User: The target is a bacterial zinc ribbon domain-containing protein: MMKTCAYCSEILDDSVMECPKCGRSMFIQTRTKAPSAGVSLKEDMALPKRTLSDLHLDILELLSEQRDFVNASQFIMSLPLENESQAQTAVMAIEEMVGAGLIEVKGRSKIRISPKGKETYDREKDLVGPE

The starting minibinder is: SFEDRMLIRRMRRLLRILRRLLKDPGMSEEEREEILWMIEFIENFIEYVEQGKANDERSYRRIRSIIDYFKRRIERLQN

Backbone model:
Amino acid sequence: MMKTCAYCSEILDDSVMECPKCGRSMFIQTRTKAPSAGVSLKEDMALPKRTLSDLHLDILELLSEQRDFVNASQFIMSLPLENESQAQTAVMAIEEMVGAGLIEVKGRSKIRISPKGKETYDREKDLVGPE
Amino acid sequence: SFEDRMLIRRMRRLLRILRRLLKDPGMSEEEREEILWMIEFIENFIEYVEQGKANDERSYRRIRSIIDYFKRRIERLQN
């Protein structure tokens, strides 16, 4: 069985615990420790309904307009936020979407919308949000 | 400016803590990834402030909001 290092894209044997090329641990590259408080995807999927907040959708929309990976911190600083306290919520939203596979991370600081993220955005953009 | 220097000092203090935590052999690889994520944000924010791009109250409030969030995450990692 083979796997790909999330950091340097090196193809590795499944038994490898540390990438010999970049020195990074393979234990955590498929998990992101995003705060997931309030995520209820498994119980709320009985009927088609919107699961993402306006902020999540705005982030996905703006990322979809980028041609390549962008620096996460610079992206946050460029967001059109109504309230500056929303900046931490935007970071949390990005982390949640990385954990759900909607946003891809490269080099621990660069982000891009994933194909799943684009599909999710397209599906939910015309739905009425929960509140 | 004075506000720039004070904010950078706060961020550098958090960097020292994060770099120390990164050396803790008790940290899981998941925790190491979380630490590296925060380090990258803070380093970029320091550069952003040093380049004079945080020249308004909105930018300072936004950075402080994120830094306060990271401070709470660091407190959880220390437990």

Expert: All structures and binding outcomes here are computed predictions, and none has been measured.

User: As a first step, is Arg62Met + Ile66Met likely to make the binder stickier toward the target?

Expert: No, likely far less sticky. Binder Arg62 hydrogen-bonds to the backbone of target Ile76, Met77 and Leu79 and forms a salt bridge with Glu84, while binder Ile66 rests against target Ala87 and Val91. The variant cannot be placed reliably. Methionine lacks arginine's charge and hydrogen-bond donors, though either swap could be responsible. The starting design remains the template, the best so far and the base for the next step.

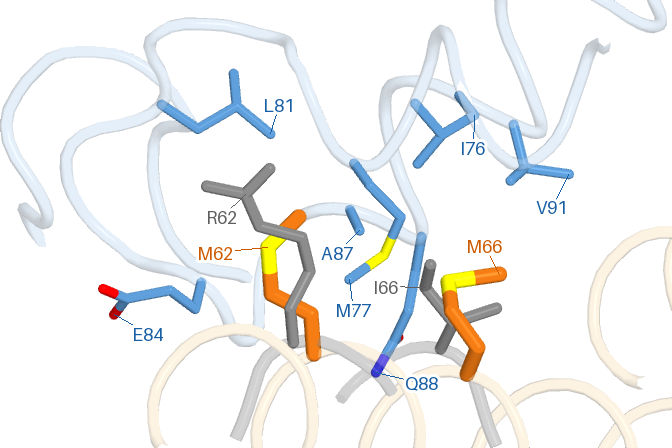
Arg62Met + Ile66Met, with old side chains gray, new ones orange, and target residues including Met77, Glu84 and Val91 blue. These views use one predicted model apiece and draw its polar contacts as dashes; the text follows the consensus of the predictions, so the two can differ.

User: How would you sum up the predicted binding consequence of Glu31Ala + Asn44Ser?

Expert: A steep decline. Binder Glu31 has no lasting target contact, and binder Asn44 only grazes target Asn71 and Ser73. No dependable binding arrangement emerges, and such sparse contacts do not explain why.

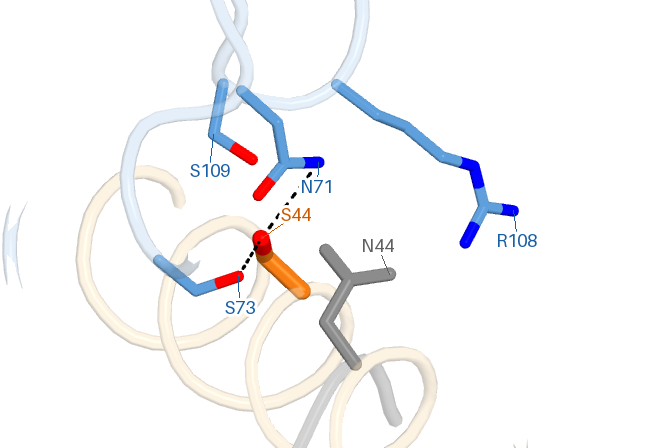
Asn44Ser near target Asn71, Ser73, Arg108 and Ser109.

User: Would Glu34Ser + Arg62Gln tighten or loosen the modelled grip?

Expert: Loosen it, the prediction says. Binder position 34 makes no stable contact either way. Binder Gln62 still touches target Met77 and Ala87 but loses the backbone hydrogen bonds, the Leu81 contact and the Glu84 salt bridge. Binder Arg58 also lets go of target Glu84. Those backbone groups lie where a target helix ends, so their exposed carbonyls probably prefer a long, positive side chain.

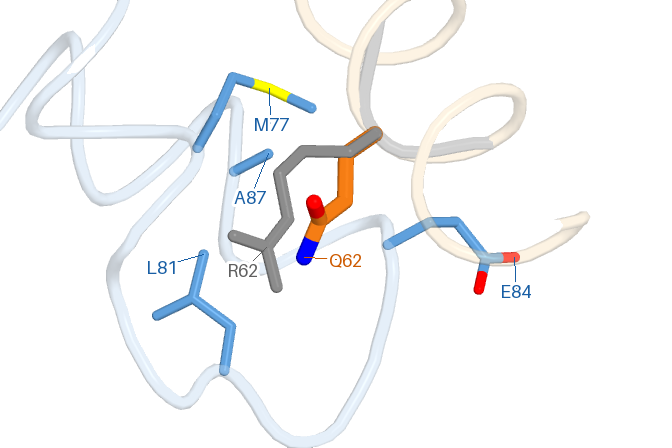
Arg62Gln near target Met77, Leu81, Glu84 and Ala87, with the old binder laid onto the new pose.

User: Any expected binding penalty from Asn44Asp + Arg61Gly?

Expert: None; it's a predicted bonus. Binder Asp44 hydrogen-bonds to target Asn71 and Ser73, which asparagine only brushed, plausibly because a carboxylate is the stronger acceptor. Binder Gly61 hardly reaches target Glu84, where arginine used to rest, and binder Arg58 and Arg62 lose their salt bridges to it, suggesting those are dispensable. Neither swap can take sole credit, and both enter the template.

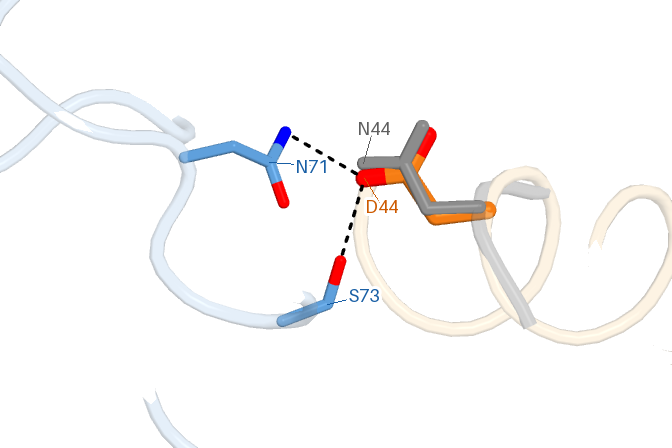
Asn44Asp beside target Asn71 and Ser73.

User: Does Trp37Tyr + Tyr48Trp outperform the new template in predicted binding?

Expert: No, it is predicted to underperform badly. Binder Trp37 nestles among target Ala72, Ile94, Glu95, Arg108, Ser109 and Ile111. Tyrosine keeps only the contact and hydrogen bond with Glu95. Binder Trp48 retains target Met77 and adds Gln74, so the likelier cause is the smaller ring at 37 leaving its pocket underfilled.

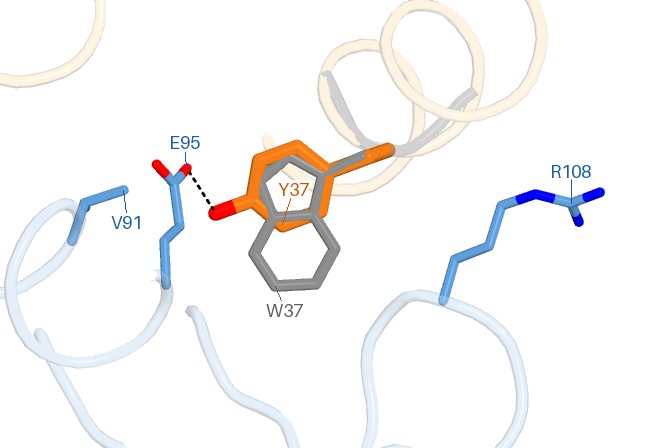
Trp37Tyr near target Val91, Glu95 and Arg108, with the old binder laid onto the new pose.

User: What is the expected affinity change for Glu29Asp + Phe41Trp?

Expert: A predicted decrease. Binder position 29 stays off the interface, and binder Trp41 meets target Ala72, Ser73, Ile76 and Val91, just as phenylalanine does. However, binder Asp44 loses its hydrogen bond to target Ser73, binder Trp37 leaves target Ala72, and binder Glu57 approaches the like-charged target Glu84. The larger ring may be crowding its neighbors.

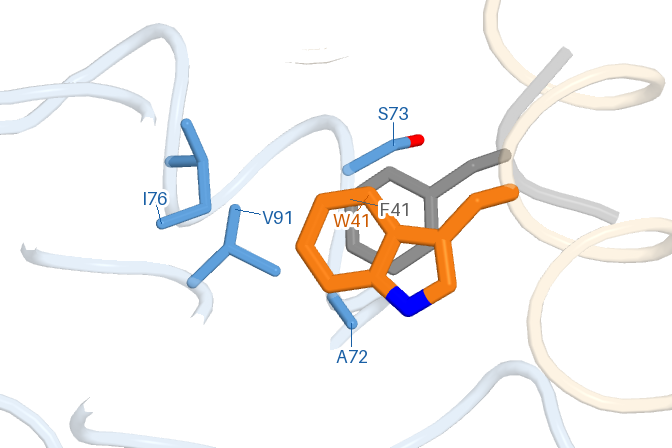
Phe41Trp among target Ala72, Ser73, Ile76 and Val91.

User: Is Phe41Val + Phe45Lys likely to make the binder stickier?

Expert: No, likely much less sticky. These rings on the binder's second helix cover a largely nonpolar target patch: Ala72, Ser73, Ile76, Met77 and Val91. The variant finds no convincing placement. Shrinking one side chain and charging the other probably spoils that cover.

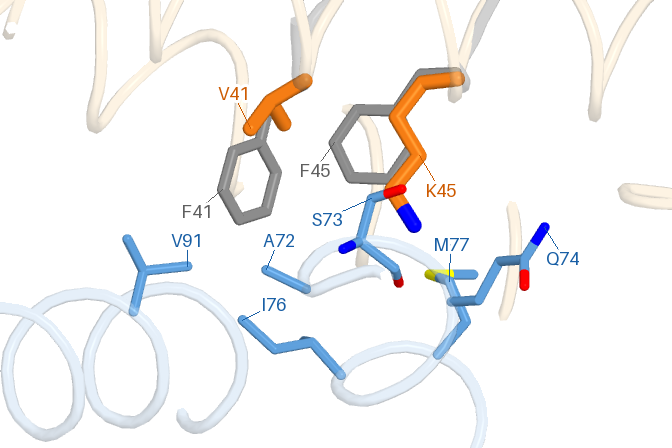
Phe41Val + Phe45Lys laid onto the template's pose, near target Ser73, Ile76, Met77 and Val91.

User: In brief, what is the computed binding consequence of Ile63Phe + Arg73Met?

Expert: A large computed decline. On the binder's third helix, Ile63 touches target Met77 and Arg73 pairs with the charge of target Glu95. Methionine cannot form that salt bridge, and phenylalanine may be too bulky, but the variant's position is too uncertain to tell.

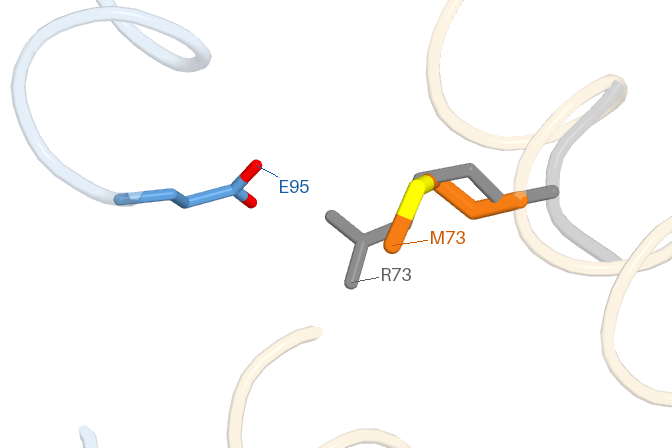
Arg73Met laid onto the template's pose, near target Glu95.

User: Would Asp44Gln + Ile66Glu be expected to tighten or loosen the grip?

Expert: Loosen it greatly, by prediction. No trustworthy complex emerges. The swaps replace binder Asp44, which hydrogen-bonds to target Asn71 and Ser73, and put a charge where binder Ile66 meets target Ala87 and Val91. Burying a carboxylate against those nonpolar residues is probably costly.

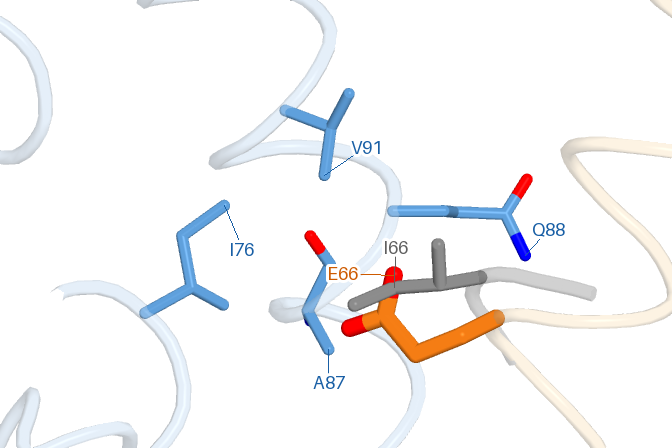
Ile66Glu laid onto the template's pose, near target Ile76, Ala87, Gln88 and Val91.

User: Any predicted binding penalty from Leu36Tyr + Arg62Lys?

Expert: None; the prediction is a bonus. Binder Lys62 keeps the hydrogen bonds to the backbone of target Ile76, Met77 and Leu79, trading contact with Leu81 for Glu84. Its positive tip appears well suited to that helix end. Binder Tyr36 lies against target Arg108 as leucine did, perhaps offering the charged group an aromatic face. Either swap may supply the gain, and both join the template.

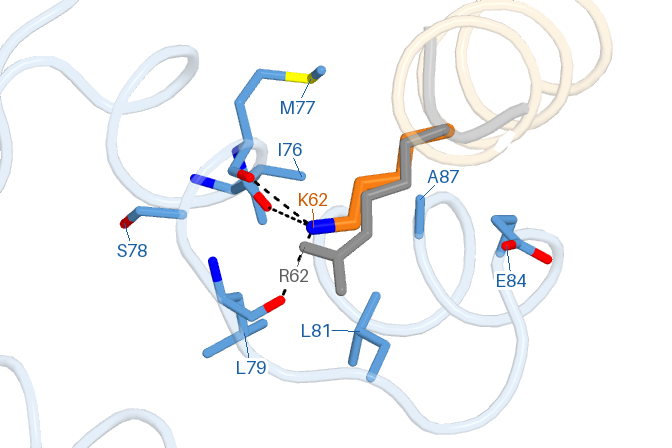
Arg62Lys near target Ile76, Met77, Leu79, Leu81 and Glu84.

User: Is Phe45Met + Arg72His expected to outperform this template at binding?

Expert: No, it is expected to fall far short. Binder Phe45 covers target Ser73 and Met77, whereas methionine only skims Ser73. Binder His72 loses arginine's hydrogen bond to target Gln88, presumably for lack of reach. Binder Asp44 also shifts a hydrogen bond from target Ser73 to Ser109. Both swaps remove contacts, so both may contribute.

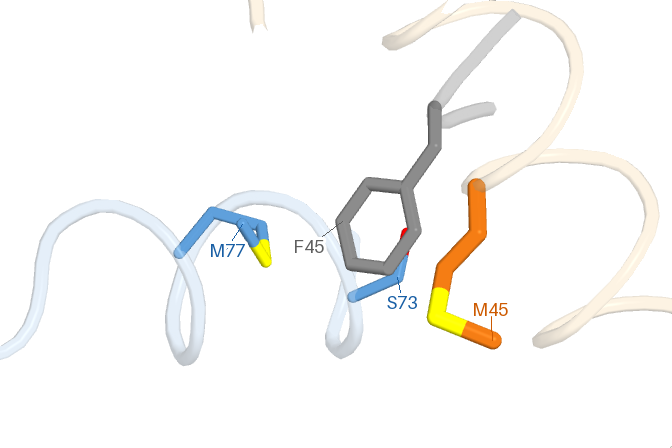
Phe45Met beside target Ser73 and Met77.

User: What affinity change is expected for Glu30Gly + Lys62His?

Expert: A large predicted decrease. Binder position 30 goes from no settled contact to a faint one with target Ile28. Binder His62 touches target Met77, Leu81 and Ala87, but the backbone hydrogen bonds disappear and the binder shifts on the target. As with glutamine, a shorter, mostly neutral side chain seems unable to cap the helix end.

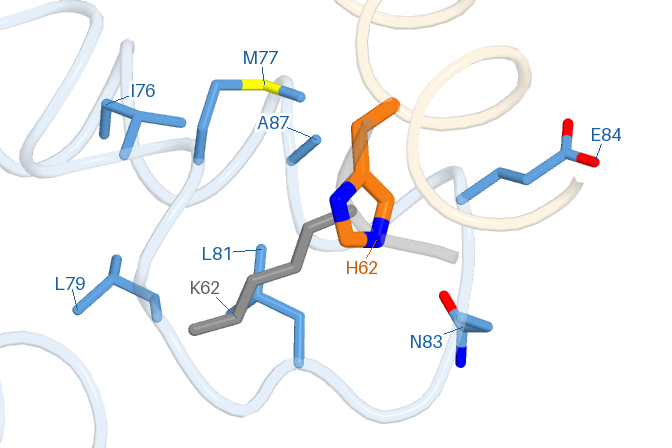
Lys62His near target Ile76, Met77, Leu79, Leu81 and Ala87.

User: Is Tyr36Phe + Arg73Leu likely to make the binder stickier?

Expert: No, likely less sticky. Binder Phe36 preserves the contact with target Arg108. Binder Leu73 gives up the salt bridge to target Glu95 and merely brushes target Phe27. The lost charge pair is the more evident explanation, though the missing tyrosine hydroxyl could matter too.

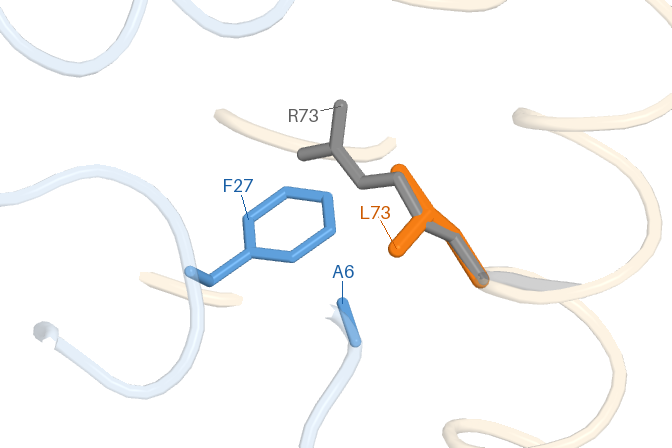
Arg73Leu near target Ala6 and Phe27, with the old binder laid onto the new pose.

User: What does Phe41Val + Tyr69Leu do to predicted binding?

Expert: A sharp predicted decline. Binder Val41 makes a backbone hydrogen bond to target Ser73 but loses the ring's packing against Ala72, Ser73 and Val91. Binder Leu69 keeps target Gln88, Val91 and Met92, yet loses tyrosine's contact and hydrogen bond with Glu95. Binder Trp37 also slips off target Ile94 and Ile111, suggesting that these aromatic residues support one another.

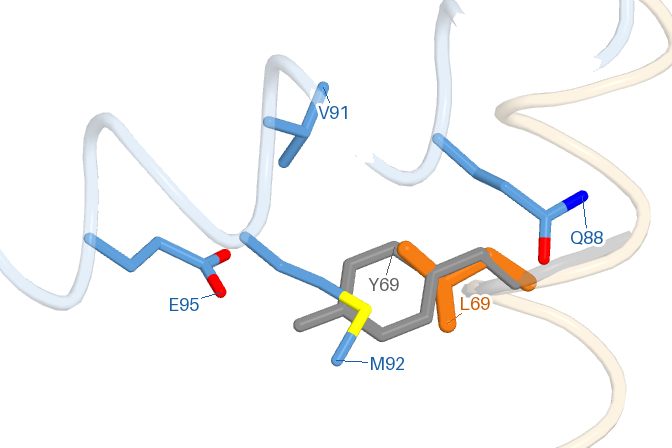
Tyr69Leu near target Gln88, Val91, Met92 and Glu95.

User: Would Tyr36His + Glu40Met tighten or loosen the modelled grip?

Expert: Loosen it, as modelled. Binder His36 still meets target Arg108, and binder Met40 adds Arg108 to glutamate's contact with target Ser109. Elsewhere, binder Trp37 loses target Ile111 and binder Tyr69 stops pressing against target Glu95. The contacts at the swapped positions do not explain the drop, so the effect may be indirect.

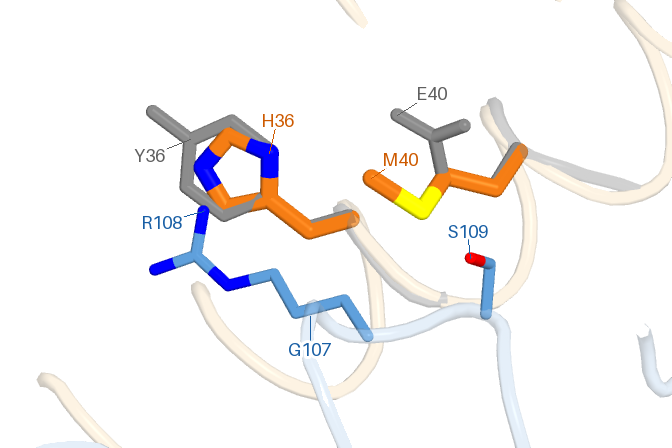
Tyr36His + Glu40Met near target Gly107, Arg108 and Ser109, with the old binder laid onto the new pose.

User: Any expected binding penalty from Tyr48Trp + Arg58Tyr?

Expert: None; it's a computed bonus. Binder Trp48 spans target Gln74 and Met77, where tyrosine reached only Met77. Binder Tyr58 keeps a hydrogen bond to the backbone of target Leu81 and contact with Glu84, without arginine's salt bridge, and binder Lys62 gains contact with target Leu81. Broader packing may explain the gain, and both swaps enter the template. Trp48's presence here also points to Trp37Tyr as the trouble in their earlier pairing.

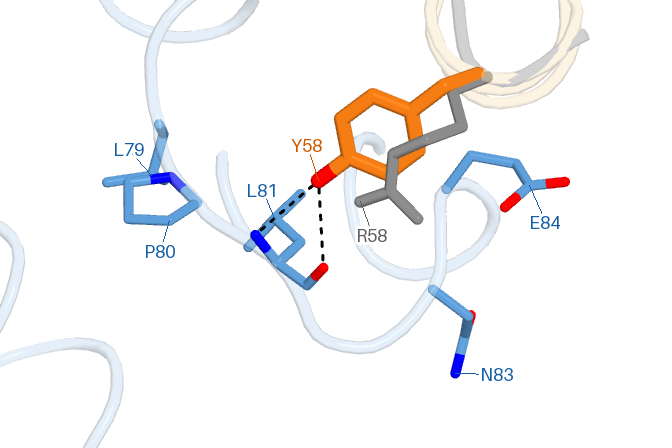
Arg58Tyr near target Pro80, Leu81, Asn83 and Glu84, with the old binder laid onto the new pose.

User: Which design comes out best overall?

Expert: The one carrying Leu36Tyr + Asn44Asp + Tyr48Trp + Arg58Tyr + Arg61Gly + Arg62Lys, which is predicted to bind far better than the start, with a confidently modelled interface. Its sequence is: SFEDRMLIRRMRRLLRILRRLLKDPGMSEEEREEIYWMIEFIEDFIEWVEQGKANDEYSYGKIRSIIDYFKRRIERLQN

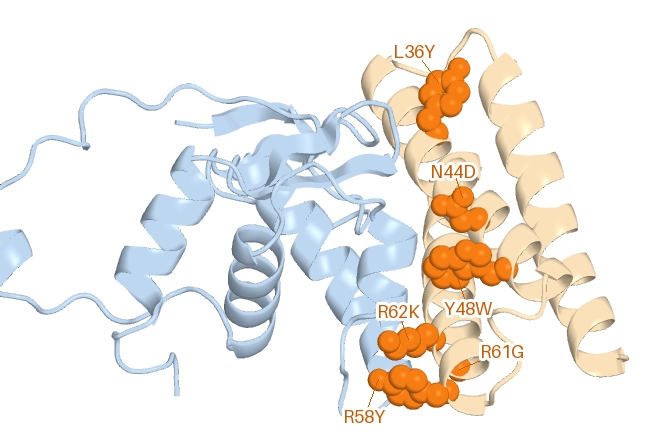
The whole final complex, with the target pale blue, the binder pale orange, and side chains that differ from the start as orange spheres.

User: What does this target want from a binder?

Expert: The predictions favor a nonpolar, largely aromatic face on the binder's second and third helices. Binder Trp37 fills the pocket by target Ile94 and Ile111, binder Phe41, Ile66 and Tyr69 surround target Val91, and binder Phe45, Trp48 and Ile63 cover target Met77. At the edges, the best design sets binder Tyr36 against target Arg108 and binder Tyr58 by target Leu81 and Glu84.

They also favor specific polar partners: a long, positive donor at binder 62 for the backbone of target Ile76, Met77 and Leu79, binder Asp44 for target Asn71 and Ser73, binder Arg72 for target Gln88, and binder Trp37, Tyr69 and Arg73 for target Glu95. Salt bridges to target Glu84 look optional.

Because the swaps come in pairs, these preferences are inferences. With that caution, the predictions disfavor shrinking the rings at binder 37, 41, 45 and 69, enlarging 41 or 63, burying a charge at 66, and removing the positive side chain at 62 or 73.